# Side-chain substitutions in a minibinder for a UPF0302 protein

The target is a UPF0302 domain-containing protein from Aerococcaceae. The structures and binding effects described here are computed, not observed.

Target sequence: MASNENKRQFIEWIMKNFKHVHPTVNFLMKYLASHPELLDRIEFSDASKYAPNGLFISYQENPMNPFVYYKGPHKYTDSNQAFHDIRLNQLRDDITYYIELDIPNYYQEVFSFDIYKNNPYIPAEDHQLDQLDHYLSQLSSQTKLKDLEQQFDQAIERSSFEEAEVLLKQIHAIRGELS

Starting binder sequence: MLRLEDVRNVTIDTLERYADTLTNPRLAGAVRRLVRIAEADPDVLRRDAPRVLQVIVRRDARERRRRRRRR

Structure prediction before any mutation:
């Protein structure tokens, strides 16, 4: 199906552009890309800790947790143990792995590859936190807008009209986001 | 620990200390984002922070209760 081909292409894009600090995670990604049965059983999502089988994988340079496998109530940070468990269950059709990557522009990338799936295991209460995160993003944008408007007024006072034009474009972009 | 009655009288320092006590990373992250916004615009502490902190403090209290009951 197109979804599986898109998943493979995304994984290949990840392997091309990022290198995990645990070599085993790089092998896991390659293994997933080459096994159609596992491609059927993975979903790229968020809030992986709530899934019965969740994977959190960070490609930051110095992450607090570079790799976490959530299996029921248990949390495993040893990527070798996680990879072994995944291989042992490779043929099970009742397991879905919800994978969350910590990479730049994660949501933009998984949307662009058309592979994002909502995590059905997020408790209803966490929608409050999603709304809170949205509110904080709007508040941050409003604060940035205020600062840009002050810079624009100063540029006009100095007759720096090229600077003012750049600032006006930035102001218009943020106003569009806030609407 | 931050209490509901204190959410209208917070400082950046108080919020930074509160964030360090939170075990839920989404809650800690939200408080730290609020701090960064307030550093750029201090009016946020009186205008907007109470609404944000009410959600966080109530959720934190509920989570602390759940942890104690599992002992």
């Amino acid at each position: 199906m197109a979804s599986n081909e898109n998943k493979r292409q995304f994984i290949e894009w990840i392997m091309k552009n990022f290198k995990h600090v645990h070599p085993t995670v790089n092998f896991l990604m390659k293994y997933l890309a080459s096994h159609p049965e596992l491609l059927d059983r993975i979903e790229f999502s968020d809030a992986s800790k709530y899934a019965p089988n969740g994977l959190f994988i960070s490609y930051q340079e110095n992450p607090m947790n570079p790799f976490v496998y959530y299996k029921g109530p248990h949390k495993y940070t040893d990527s070798n143990q996680a990879f072994h468990d995944i291989r042992l269950n490779q043929l099970r059709d009742d397991i879905t792995y919800y994978i969350e990557l910590d990479i730049p522009n994660y949501y933009q990338e998984v949307f662009s590859f058309d592979i994002y799936k909502n995590n059905p295991y997020i408790p209803a209460e966490d929608h409050q936190l999603d709304q809170l995160d949205h509110y904080l993003s709007q508040l941050s944008s409003q604060t940035k807008l205020k600062d840009l408007e002050q810079q624009f007024d100063q540029a006009i006072e100095r007759s720096s009209f090229e600077e003012a034009e750049v600032l006006l474009k930035q102001i218009h972009a943020i106003r569009g986001e806030l609407s | 620990m931050l209490r509901l009655e204190d959410v209208r009288n917070v400082t950046i320092d108080t919020l930074e200390r509160y964030a360090d006590t939170l075990t839920n990373p989404r809650l800690a992250g939200a408080v730290r984002r609020l701090v960064r916004i307030a550093e750029a615009d201090p009016d946020v502490l009186r205008r907007d922070a109470p609404r944000v902190l009410q959600v966080i403090v109530r959720r934190d209290a509920r989570e602390r209760r759940r942890r104690r009951r599992r002992r």

The 71-residue binder begins with its second and third helices against a helical stretch of the target. Binder L27, I37, V44, V52 and I56 cover target L129, L132, Y135, L136 and L139. Around them, binder R26, R33, D41 and R59 form salt bridges, while binder D48 and R51 hydrogen-bond to target Y135.

Each variant is compared with the parent, the best design so far. Substitutions are always in the binder.

## R26L, V52I and R62Y

Q: What do R26L, V52I and R62Y do together?

A: They are expected to hurt binding, and the parent stays. In helix 2, L26 still touches target L129 but loses arginine's hydrogen bond to that backbone and its salt bridges to target D130 and D133. In helix 3, I52 keeps valine's partners, and Y62 only grazes target I122. The pose shifts. The lost polar contacts are a plausible cause, though no substitution is isolated.

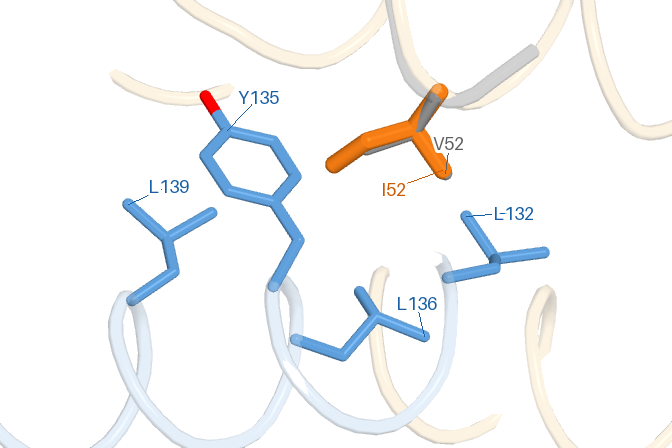
V52I beside target L132, Y135, L136 and L139, with the old binder overlaid on the new pose, the old side chain gray, the new orange and target residues blue. Here and below, any dashes link polar atoms that lie close in one sampled model; only those that persist from model to model count as bonds in the text.

## R26K

Q: How does R26K, which keeps the charge, compare?

A: It is expected to hurt, so R26 remains. Lysine loses both salt bridges and the backbone hydrogen bond, and only brushes target L129. The pose moves, bringing the binder's N-terminal loop against target Y107 and F111, without compensating. Arginine's broad guanidinium group probably links several partners in a way that lysine's single amine cannot.

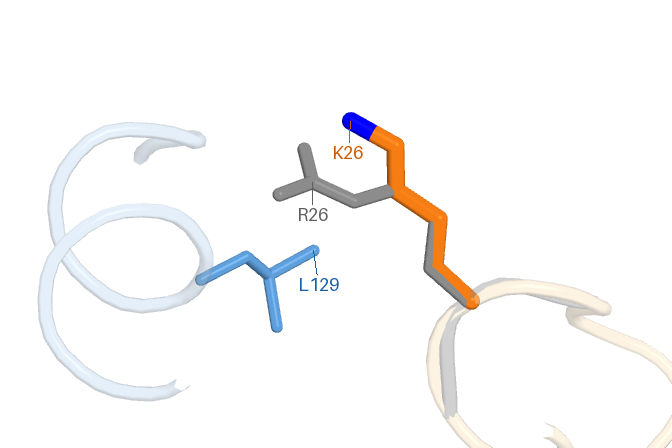
R26K near target L129, with the old binder overlaid on the new pose.

## R26Y, R33T and A40S

Q: What follows from R26Y, R33T and A40S in helix 2?

A: The set is expected to hurt greatly and is dropped. The variant has no reliable pose, so its contacts are unknown. Both arginines that paired with target D133 are gone, which may explain the result, while A40 had only skimmed target T143.

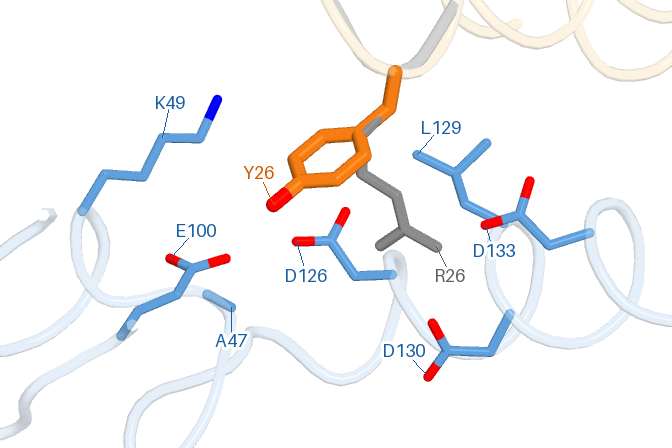
R26Y overlaid on the earlier pose, with target A47, K49, E100, D126, L129, D130 and D133.

## R8P and D48N

Q: How do R8P and D48N fare?

A: The pair is expected to help and enters the parent. In the N-terminal loop, R8 had no steady partner, whereas P8 rests against target Q108. In helix 3, N48 keeps aspartate's hydrogen bond to target Y135 and its contact with L139. The pose shifts, and binder V55 meets target Q128. Proline may steady the loop, and a neutral amide may suit the neighboring leucine, but their contributions cannot be separated.

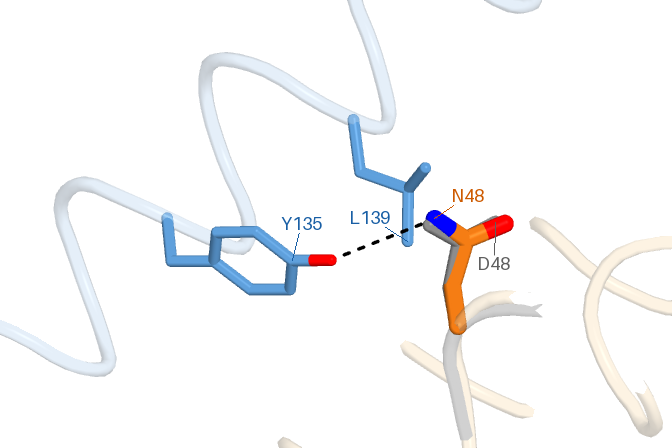
D48N beside target Y135 and L139, with the old binder overlaid on the new pose.

## R46T

Q: What does R46T do in helix 3?

A: It is expected to make little difference and is not kept. Binder R46 grazes target P104 and N105, and threonine grazes only N105. Such marginal contacts apparently leave little to lose.

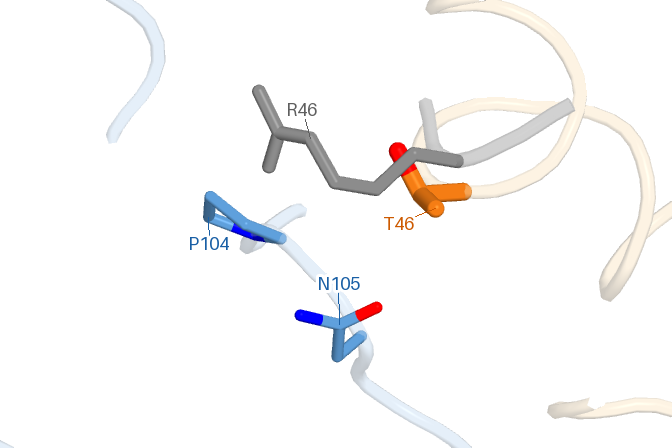
R46T near target P104 and N105.

## R33M

Q: What is the effect of R33M?

A: This substitution is expected to hurt, and the parent stands. Here R33 lies against target L136 and hydrogen-bonds to S137. Methionine preserves the nonpolar contact but loses the bond, and a new contact between binder P8 and target Y107 does not offset it. The position seems to need a polar tip on its long chain.

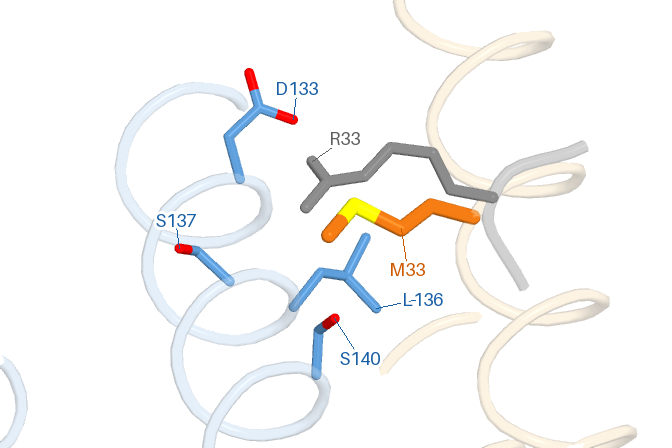
R33M with target D133, L136, S137 and S140.

## P50F

Q: How does P50F in helix 3 compare?

A: Binding is expected to stay about the same, so P50 remains. Proline touches target Y107, and phenylalanine also reaches F111 and Y116. Binder E5 and P8 meet target F111 too. The contacts do not explain why this extra coverage brings no gain.

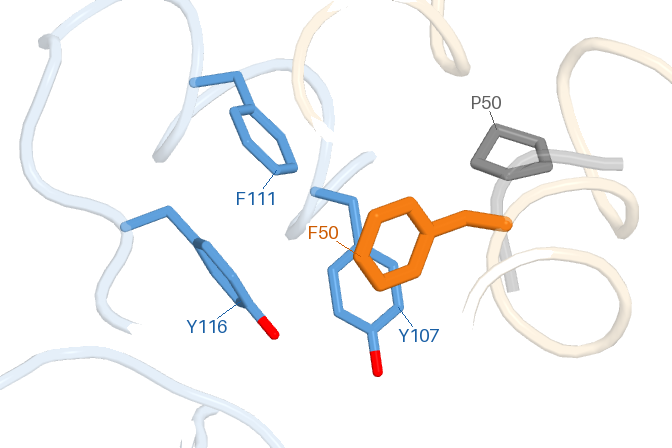
P50F with target Y107, F111 and Y116.

## Q54V

Q: What happens with Q54V, one helical turn along?

A: It is expected to help and is carried forward. Glutamine hydrogen-bonded to target D46 and touched Y107. Valine gives up D46 and nestles among target Y107, F111 and Y116. Binder V7 and P8 also reach target F111 and binder L4 meets target N118, though binder V55 leaves target Q128. A compact nonpolar side chain probably suits these rings better than an amide does.

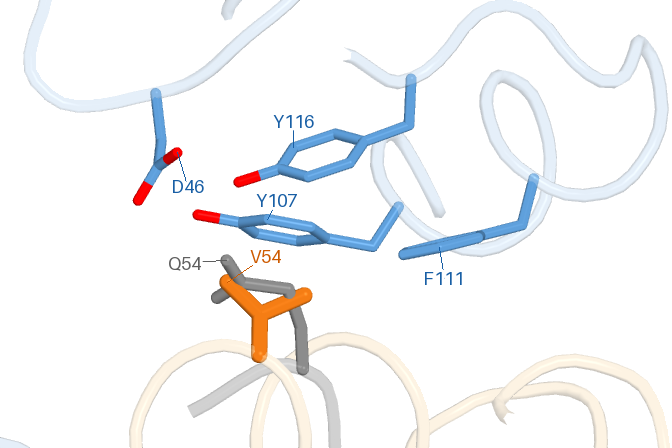
Q54V with target D46, Y107, F111 and Y116.

## L4F

Q: What does L4F do in the N-terminal loop?

A: The substitution is expected to help, giving a new parent. Leucine touched target N118, and phenylalanine keeps that contact while adding Y116. Its broad ring likely covers more of the aromatic patch where binder V54 sits.

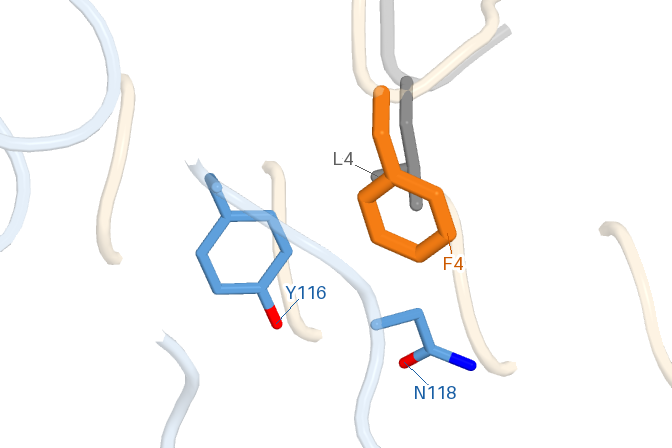
L4F beside target Y116 and N118.

## V7I, R36E and R62W

Q: How does the combination of V7I, R36E and R62W fare?

A: Together they are expected to help, and all three are kept. I7 holds valine's contact with target F111. Position 36 in helix 2 has no steady partner before or after. W62 loses arginine's hydrogen bond to the target I122 backbone but stays against A124. Binder R33 and I37 gain packing with target S137 and T143, respectively. Closer fit may contribute, but no single substitution can take the credit.

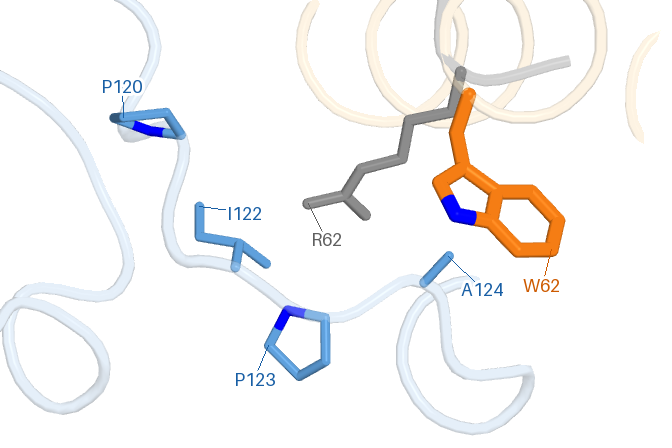
R62W with target P120, I122, P123 and A124.

## R33K and R47K

Q: What comes of R33K with R47K?

A: Little change is expected, and the parent is retained. K33 keeps target L136 and trades packing against S137 for a hydrogen bond to S140, consistent with a preference for a long, polar-tipped residue. In helix 3, R47 sat near the like charge of target K146, whereas K47 brushes N105 and Q108. Binder I37 loses target T143.

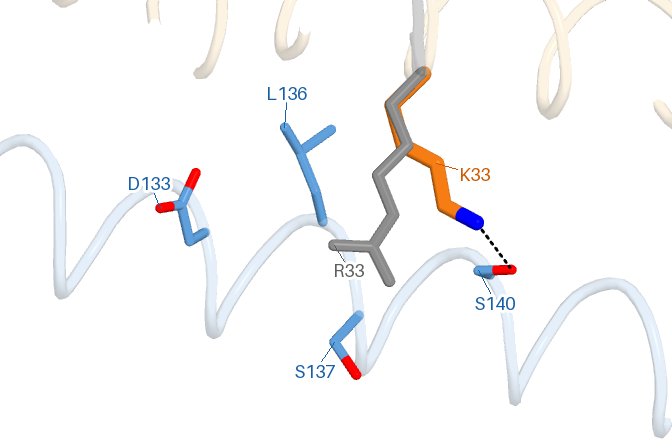
R33K with target D133, L136, S137 and S140.

## I37R, R46S and R47Q

Q: What do I37R, R46S and R47Q do?

A: They are expected to hurt substantially and are discarded. R37 still touches target L139 and S140 but loses T143. S46 loosens arginine's contact with target Q108, and Q47 grazes that same residue instead of sitting near K146. Binder R33 trades target S137 for a salt bridge to D133. Since other substitutions at 46 and 47 change little, placing a charge against target L139 is the likeliest cause, though I37R is not tested alone.

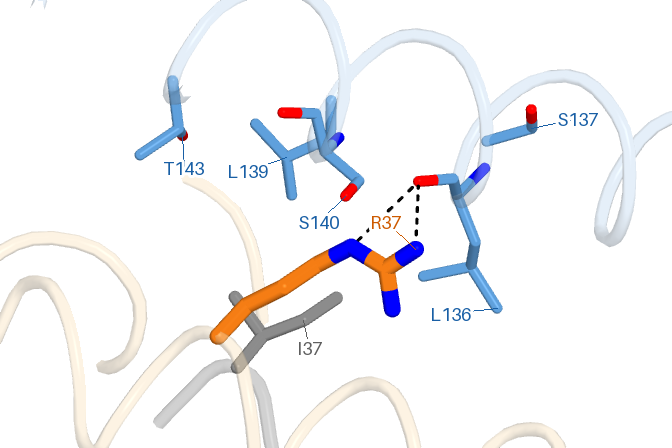
I37R with target L136, S137, L139, S140 and T143.

## R51D

Q: What is the effect of R51D in helix 3?

A: It is expected to hurt greatly, so R51 stays. Arginine lies against target Y107 and Y135, while aspartate has no steady contact and the binder takes a different pose. A long cationic side chain can lie along aromatic rings, and a short carboxylate probably lacks both the reach and the chemistry.

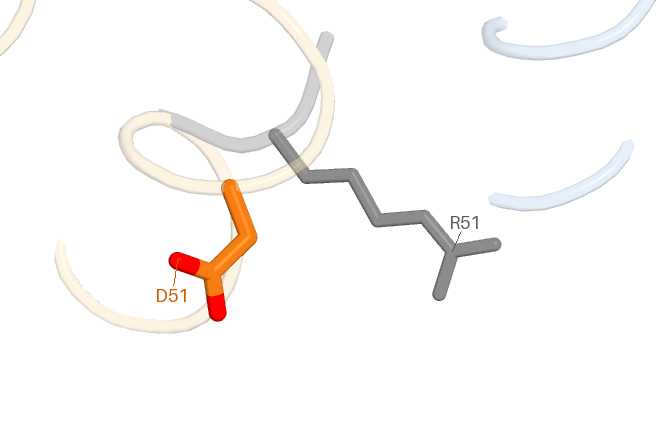
R51D with the old binder overlaid on the new pose and no target residue close enough to draw.

## L27M

Q: How does L27M in helix 2 compare?

A: No clear change is expected, and L27 remains. Methionine touches target L129 more lightly than leucine does, and binder R47 is no longer close to target K146. The position appears to tolerate either nonpolar residue.

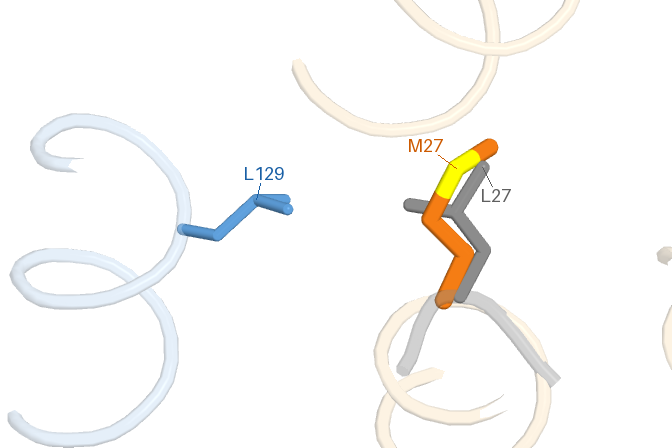
L27M beside target L129.

## R47E

Q: What does reversing the charge with R47E do?

A: It is expected to be roughly neutral and is not adopted. The like-charge pairing with target K146 disappears, but glutamate forms no salt bridge and only skims target Q108. That apparent repulsion probably costs little.

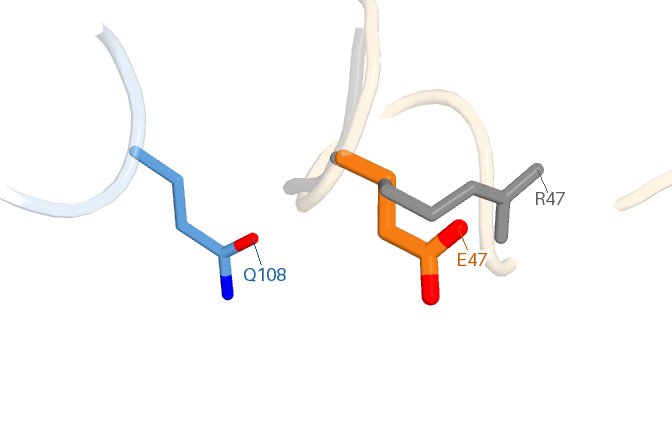
R47E near target Q108.

## The final design and what the target wants

The best design carries L4F, V7I, R8P, R36E, D48N, Q54V and R62W. It is predicted to bind far better than the start, with a confidently modelled interface.

Final binder sequence: MLRFEDIPNVTIDTLERYADTLTNPRLAGAVRRLVEIAEADPDVLRRNAPRVLVVIVRRDAWERRRRRRRR

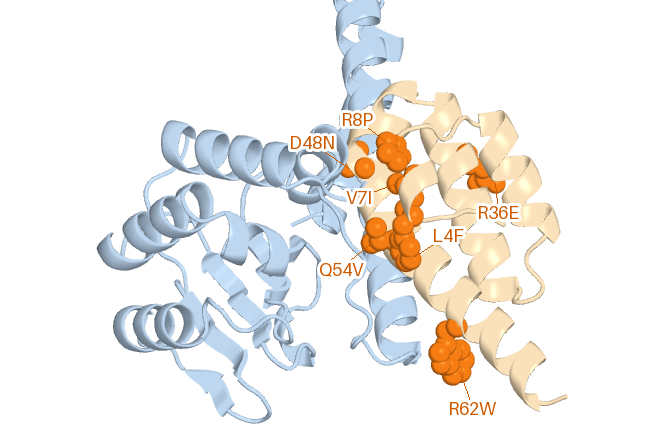
The final complex, with the target pale blue, the binder pale orange and side chains that differ from the start as orange spheres.

The predictions favor nonpolar coverage of two surfaces. Binder L27, I37, V44, V52, V55 and I56 line the target helix from L129 to T143. Binder F4, I7, P8, P50 and V54 cover the aromatic patch of target Y107, F111 and Y116, with individual support for an aromatic ring at 4 and a compact hydrophobe at 54.

They also favor arginine at 26 for target D130 and D133, arginine at 51 for target Y107 and Y135, and a long, polar-tipped side chain at 33. Binder N48 hydrogen-bonds to target Y135. Binder D41, R58 and R59 pair with target K146, D46 and D126, respectively, though none of these three is varied.

The predictions argue against replacing binder R26, even with lysine, against aspartate at 51 or methionine at 33, and more tentatively against a charge at 37. Extra bulk at 50 and single substitutions at 46 or 47 bring no expected gain.